Q: How does a small helical protein grip a site where nonpolar side chains lie among charged ones, covering the first kind while accommodating the second? The target is a Geobacillus toxin of the PemK/MazF family, from a type II toxin-antitoxin system.

Its sequence: MNVKPGDIYDVYFGFEDQPGGKFRPVLIVEIEHNIAAAVAIKITSKGPKAPPTIHDQYRIEIQYYQEAGLTKKPWARCEKFRVFPLFVFNETNKRGTLHPDDFERVYSEYCKLRFFE

The starting 63-residue minibinder: MSKKEIEDRLVVLREQLAESQRQLAAVEKNPGEGSEDIIRFIKKNIRMGKRAIRKAEAALAAH

The predicted pose of the binder on its target:
């Protein structure tokens, strides 16, 4: 199985300030095959606040989410990216693959942050 | 970009850098399968984040 940008997986995240954690969907945006690792963005069902905060600037609504394996209307948190080893991604935890139009919008926003563009 | 837009982005970039630094510390404290590779990649991610912050700071200084 090949992990590629645009793939969506459920991964476990520990809570920052208390015991436990939860599985969250993440979107693969970069793969570094030489060291078997990826950068992935958090996906959330929480939309922007009213009024929006500075963090909502990078919250991108995913349009074709049912085809991508997501059950609730989702947003990509382009500023919330983490490194994962590739071995955590497999057929068991794969949700699907993001529609190319959605990936283009998300990746563009991610690149603005990543490279300050 | 306006001064305010750069300032807002710096807040977000610094928060993300701090998160990456916390990830590195956690992995180094409790190493496991593949830790060497993940540590290397987290360090690369931190370097890229610091570069983005430096670019934003330079842009802010030019305002």
């Amino acid at each position: 199985m090949n992990v590629k940008p645009g793939d969506i997986y459920d991964v476990y995240f520990g809570f920052e300030d208390q015991p436990g954690g939860k599985f969250r969907p993440v979107l693969i945006v970069e793969i570094e095959h030489n060291i078997a690792a990826a950068v992935a963005i958090k996906i959330t069902s929480k939309g922007p606040k009213a009024p929006p905060t500075i963090h909502d600037q990078y919250r991108i609504e995913i349009q074709y989410y049912q085809e991508a394996g997501l059950t609730k209307k989702p947003w990509a948190r382009c500023e919330k990216f983490r490194v994962f080893p590739l071995f955590v991604f497999n057929e068991t935890n794969k949700r699907g693959t993001l529609h190319p139009d959605d990936f283009e919008r998300v990746y563009s926003e991610y690149c603005k942050l990543r490279f300050f563009e | 970009m306006s001064k305010k837009e750069i300032e807002d982005r710096l807040v977000v970039l610094r928060e993300q850098l701090a998160e990456s630094q916390r990830q590195l510390a956690a992995v180094e404290k409790n190493p496991g399968e593949g830790s060497e590779d993940i540590i290397r990649f987290i360090k690369k991610n931190i370097r890229m984040g610091k570069r983005a912050i430096r670019k934003a700071e330079a842009a802010l200084a030019a305002h």

A: The design lays two helices across the site. Its structures and the binding effects of each substitution, however plausible, are computed rather than measured. Each trial starts from the best design so far.

Q: Is the binder tighter or looser with I to L at position 6, in helix 1?

A: Neither; predicted affinity is about the same. I6 has no steady contact, whereas leucine reaches target F116. However, binder A59 leaves F116 and binder R9 leaves target L113, which may cancel the gain. I6 stays.

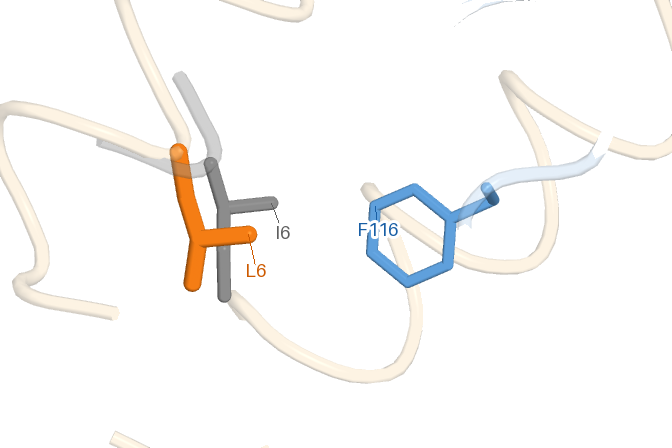
I to L at position 6 near target F116, with the old side chain gray, the new one orange and the target blue. Here and below, any dashes link polar atoms that lie close in one sampled model; the text counts only contacts that most of the models share.

Q: What consequence does E to H at position 19, in helix 1, have?

A: Predicted binding weakens, so E19 stays. Histidine removes a like-charge pairing with target E16, rests against it and hydrogen-bonds to target R82. Binder N45 loses touch with target V83, but the contacts do not clearly explain the decline.

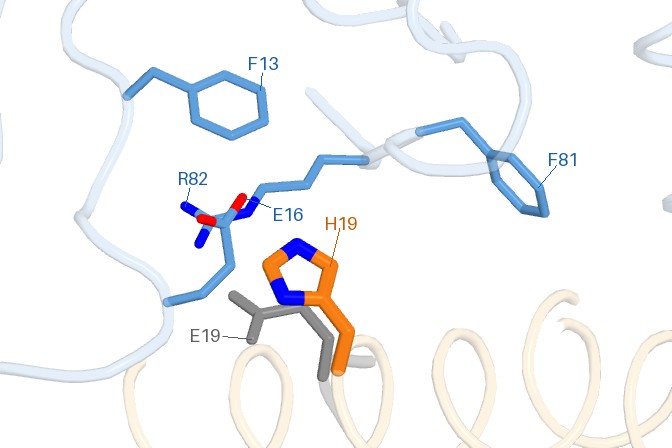
E to H at position 19, with target E16 and R82.

Q: What does L to V at position 13, in helix 1, do to affinity?

A: It leaves predicted affinity about level. Both side chains touch target L113, so the shorter one apparently suffices. L13 is retained.

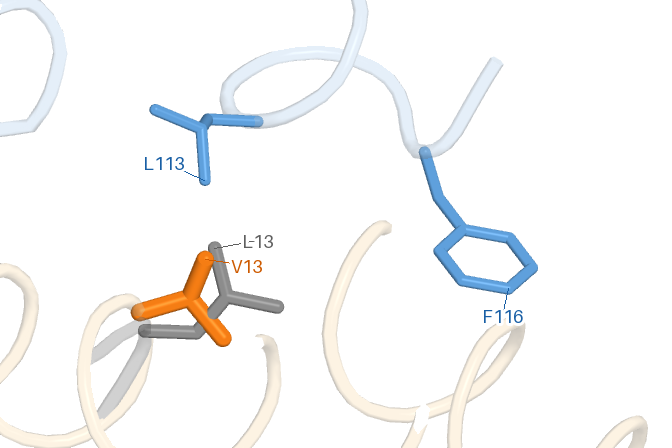
L to V at position 13, with target L113 and F116.

Q: Would Q to E at position 23, in helix 1, make the binder better?

A: Probably not; the prediction looks unchanged. Either residue lies against target R82 and hydrogen-bonds to the backbone of target V83. Binder Q16 trades its backbone hydrogen bond from target F81 to E79. Q23 stays.

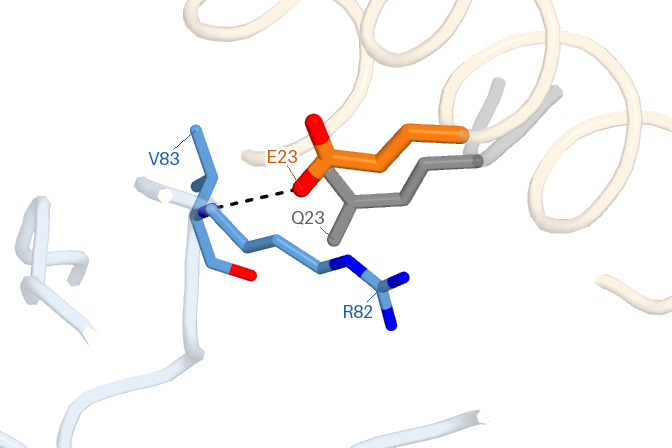
Q to E at position 23, with target R82 and V83.

Q: Does N to L at position 45, in helix 2, give a tighter or looser binder?

A: Tighter, as modelled. Asparagine touches target V83 and hydrogen-bonds to R114. Leucine gives up that bond but nestles among target V39, F81, V83 and R114, suggesting that this largely nonpolar patch prefers a hydrocarbon side chain. L45 is carried forward.

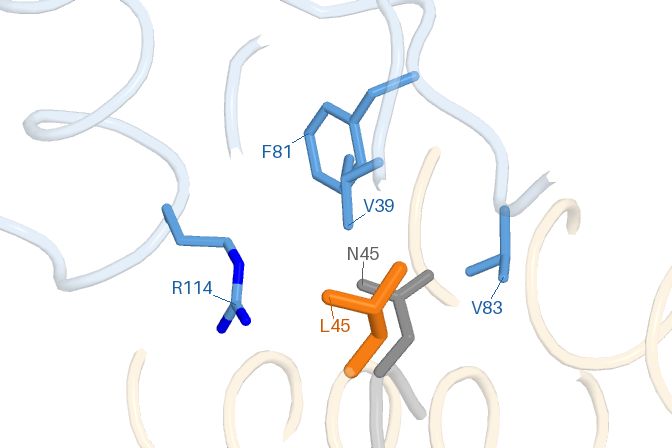
N to L at position 45, with target V39, F81, V83 and R114.

Q: What follows from K to I at position 55 with A to I at position 56, both in helix 2?

A: Predicted binding becomes far weaker, and both are dropped. The original residues touch target F116, while neither isoleucine keeps a steady contact. Binder M1 and R9 also lose F116. The cradle around that ring seems disrupted, though neither substitution can be blamed alone.

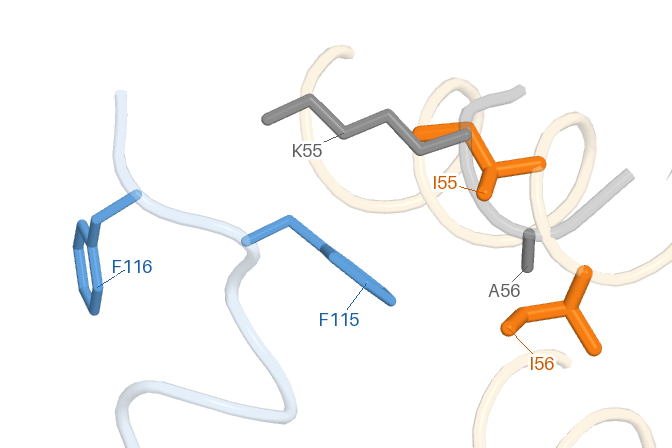
K to I at position 55 and A to I at position 56, with target F115 and F116.

Q: What does A to R at position 56, by itself, do to affinity?

A: It sharply reduces predicted affinity. Arginine still touches target F116, but binder M1 and R9 again lose it, and R9 loses its hydrogen bond to the backbone of target K112. Alanine probably leaves room for the ring, and it stays.

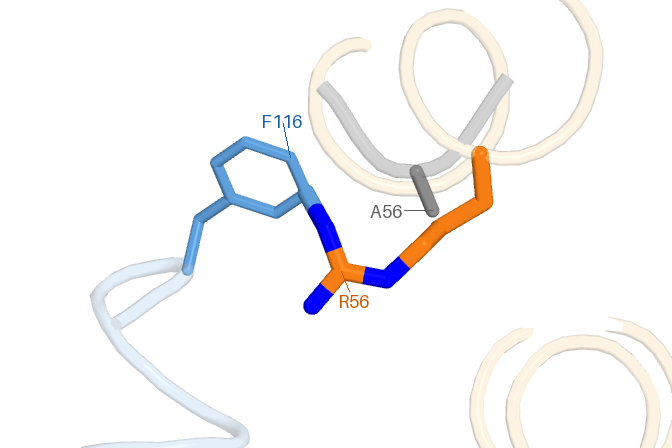
A to R at position 56, with target F116.

Q: Would I to E at position 38, in helix 2, improve the binder?

A: Probably, yes; the prediction improves, and E38 is kept. Like isoleucine, glutamate lies against target V83 and P85. Elsewhere, binder D37 gains a hydrogen bond to the backbone of target A36 and binder F41 reaches target E30, while binder E19 loses a salt bridge to target R82. The benefit may be indirect, through the seating of helix 2.

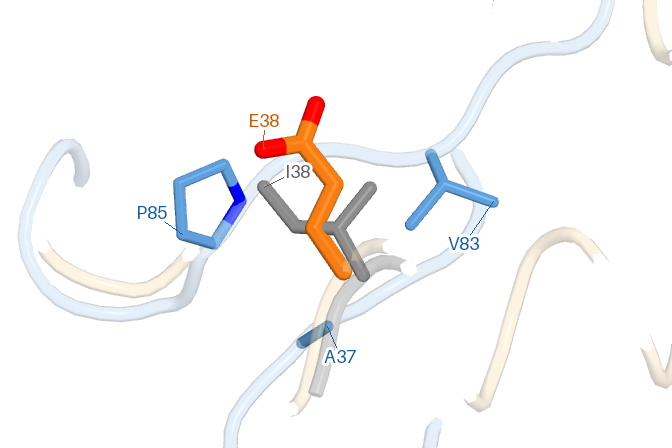
I to E at position 38, with target A37, V83 and P85.

Q: Is binding tighter or looser with E to K at position 36, in helix 2?

A: Neither, by prediction. Neither side chain steadily touches the target, which probably explains why reversing the charge matters little. E36 stays.

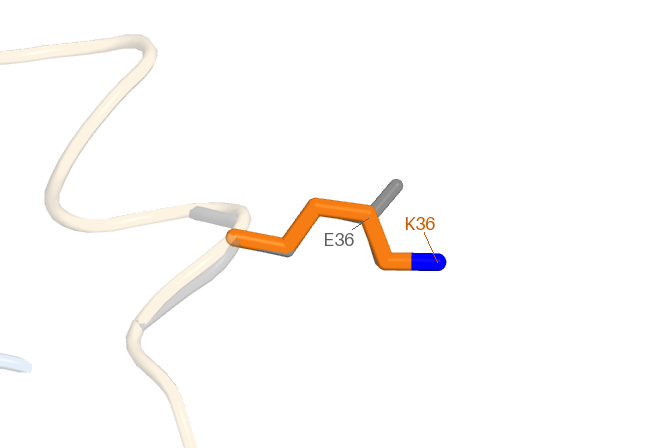
E to K at position 36, with no target residue close enough to draw.

Q: What consequence does S to N at position 20, in helix 1, have?

A: Essentially none for predicted binding. Serine has no steady contact, while asparagine hydrogen-bonds to the backbone of target F81. That bond may only repay the cost of shedding water. S20 remains.

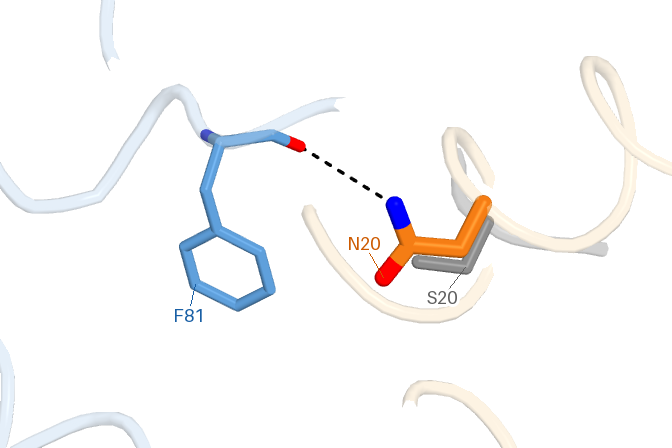
S to N at position 20, with target F81.

Q: What does Q to E at position 23 do to affinity now that L45 and E38 are present?

A: It again leaves predicted affinity about level. Glutamate keeps glutamine's contacts and now forms a salt bridge with target R82, without evident benefit. Q23 stays.

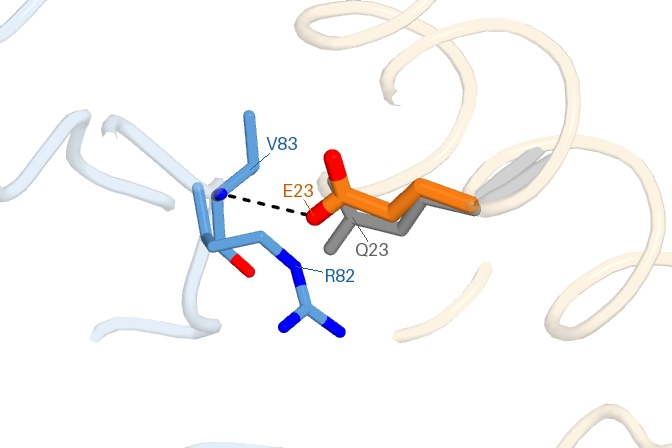
Q to E at position 23, with target R82 and V83.

Q: Would K to I at position 44, in helix 2, help?

A: Probably not; the prediction is similar. Lysine's salt bridge to target E32 disappears, and isoleucine only grazes target I35 and R114. The bridge appears dispensable, though K44 is retained.

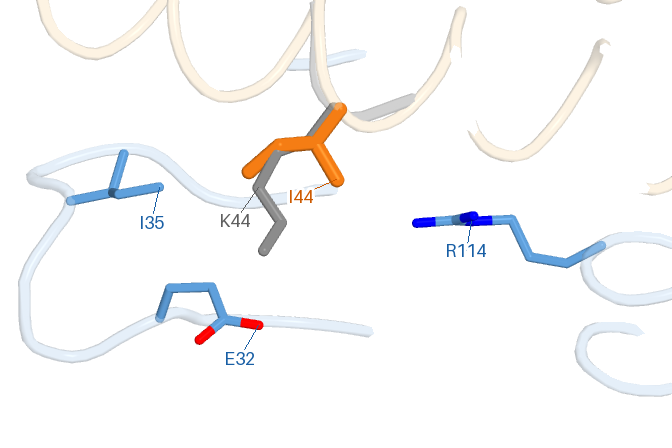
K to I at position 44, with target E32, I35 and R114.

Q: Does V to Y at position 12, in helix 1, tighten or loosen binding?

A: It is predicted to loosen it greatly. Valine fits among target I54, Y58, E79 and L113. The tyrosine variant cannot be placed reliably, so crowding by its large ring is only a guess. V12 stays.

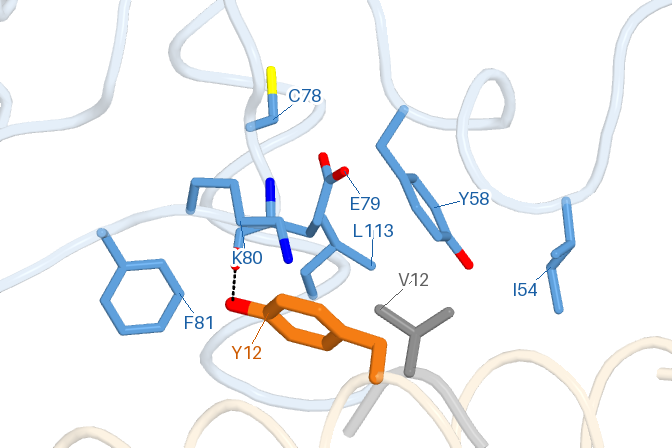
V to Y at position 12, with target I54, Y58, E79 and L113.

Q: What happens to binding with D to M at position 37, in helix 2?

A: It becomes far weaker in the prediction. Aspartate touches target I35 and A36 and hydrogen-bonds to the A36 backbone; methionine keeps only I35. Binder R40 also loses its bond to the backbone of target N34. These polar links seem to anchor the helix, and D37 stays.

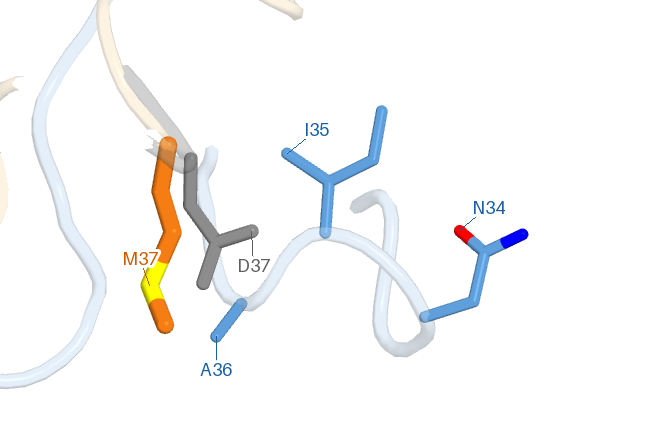
D to M at position 37, with target N34, I35 and A36.

Q: What does R to Y at position 9, in helix 1, do to affinity?

A: It greatly reduces predicted affinity. Tyrosine keeps arginine's contacts with target L113 and F116 but loses the hydrogen bonds to Y58 and the K112 backbone. Binder V12 also loses target I54 and L113, suggesting that the ring disturbs nearby packing. R9 stays.

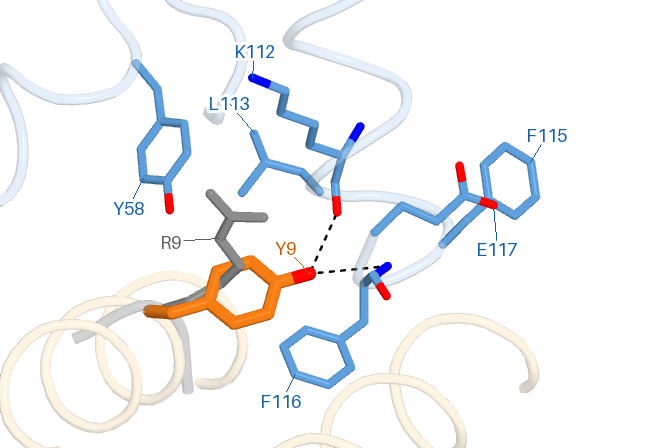
R to Y at position 9, with target Y58, K112, L113 and F116.

Q: Would R to F at position 9 make the binder better?

A: Probably not; the prediction is far worse. The binder sits differently, with phenylalanine against target I35, A37, V83, F84 and P85 instead of arginine's partners. A rigid ring may fit the original site poorly. R9 is retained.

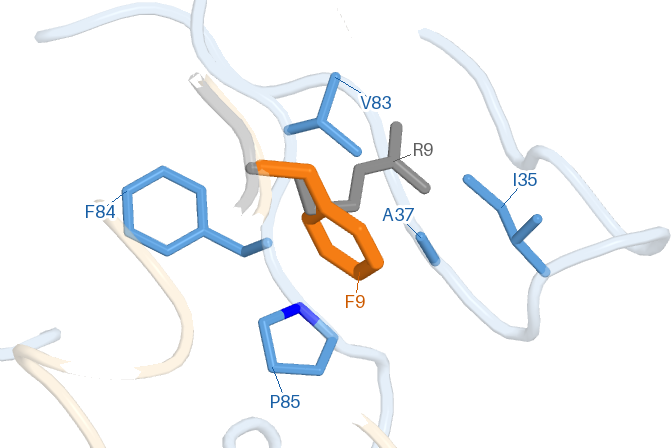
R to F at position 9, with the old binder laid onto the new pose near target I35, V83 and P85.

Q: Is the binder tighter or looser with Q to V at position 16 and M to D at position 48?

A: Tighter, by prediction, and both are kept. In helix 1, valine gives up glutamine's hydrogen bond to the backbone of target F81 but touches E79 as well as F81. In helix 2, aspartate preserves methionine's contacts with target R114 and F115 and adds a salt bridge to R114. Either substitution, or both, could be responsible.

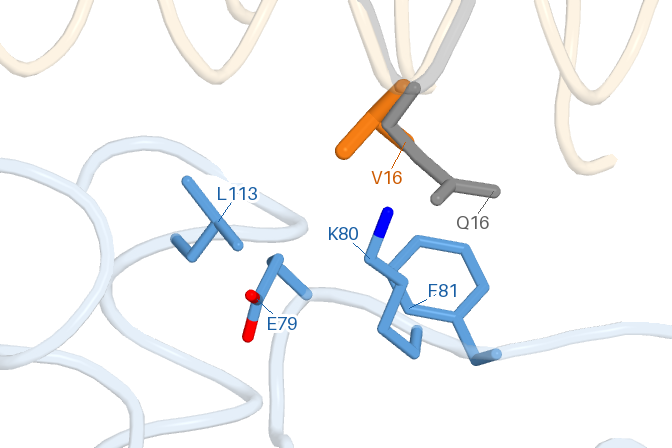
Q to V at position 16, with target E79 and F81.

Q: What consequence does R to V at position 9 have, together with E to I at position 33 in the connecting loop?

A: Predicted binding is about unchanged, so neither is kept. Position 33 touches target F87 either way. Valine retains only target F116, losing arginine's hydrogen bonds. Unless isoleucine compensates, this suggests that the aromatic residues at position 9 suffer more from their shape than from those missing bonds.

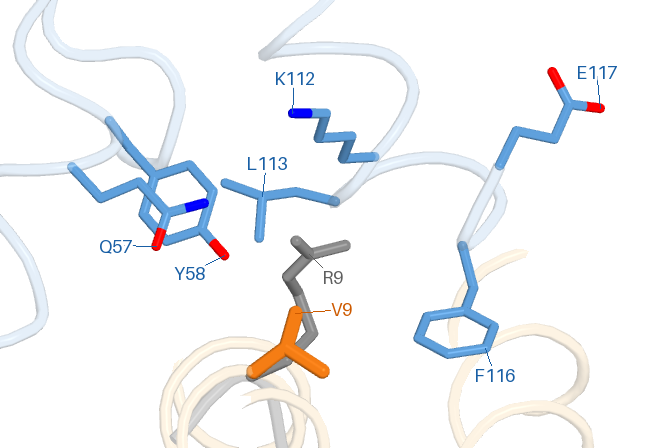
R to V at position 9, with target Y58, K112, L113 and F116.

Q: Which design is best overall?

A: The one combining V16, E38, L45 and D48. It is predicted to bind far better than the start, with a confidently modelled interface.

Its sequence: MSKKEIEDRLVVLREVLAESQRQLAAVEKNPGEGSEDEIRFIKKLIRDGKRAIRKAEAALAAH

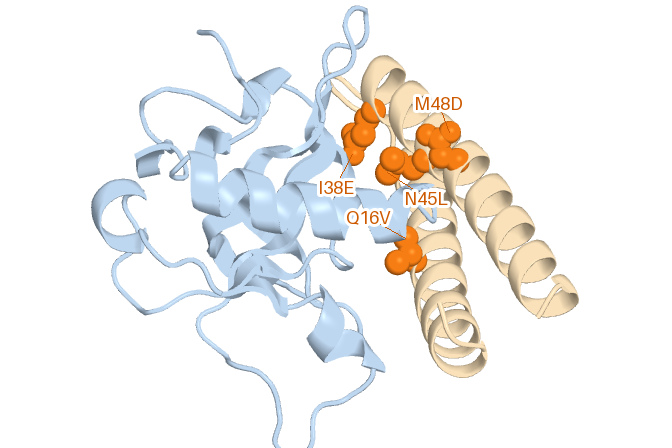
The final complex, with the target pale blue, the binder pale orange and side chains that differ from the start as orange spheres.

Q: What does this target want from a binder?

A: The predictions favor a nonpolar center, with binder F41 and L45 over target V39 and V83, and compact V12 between target Y58 and L113. Around it they favor D37 bonding to the target backbone, glutamate at 38, and V16 together with D48, whose charge complements target R114. Target F116 seems to need a small neighbor at binder position 56. They disfavor aromatic rings at binder positions 9 and 12, histidine at 19, methionine at 37 and bulk at 56, and an extra hydrogen bond or salt bridge does not by itself promise a gain.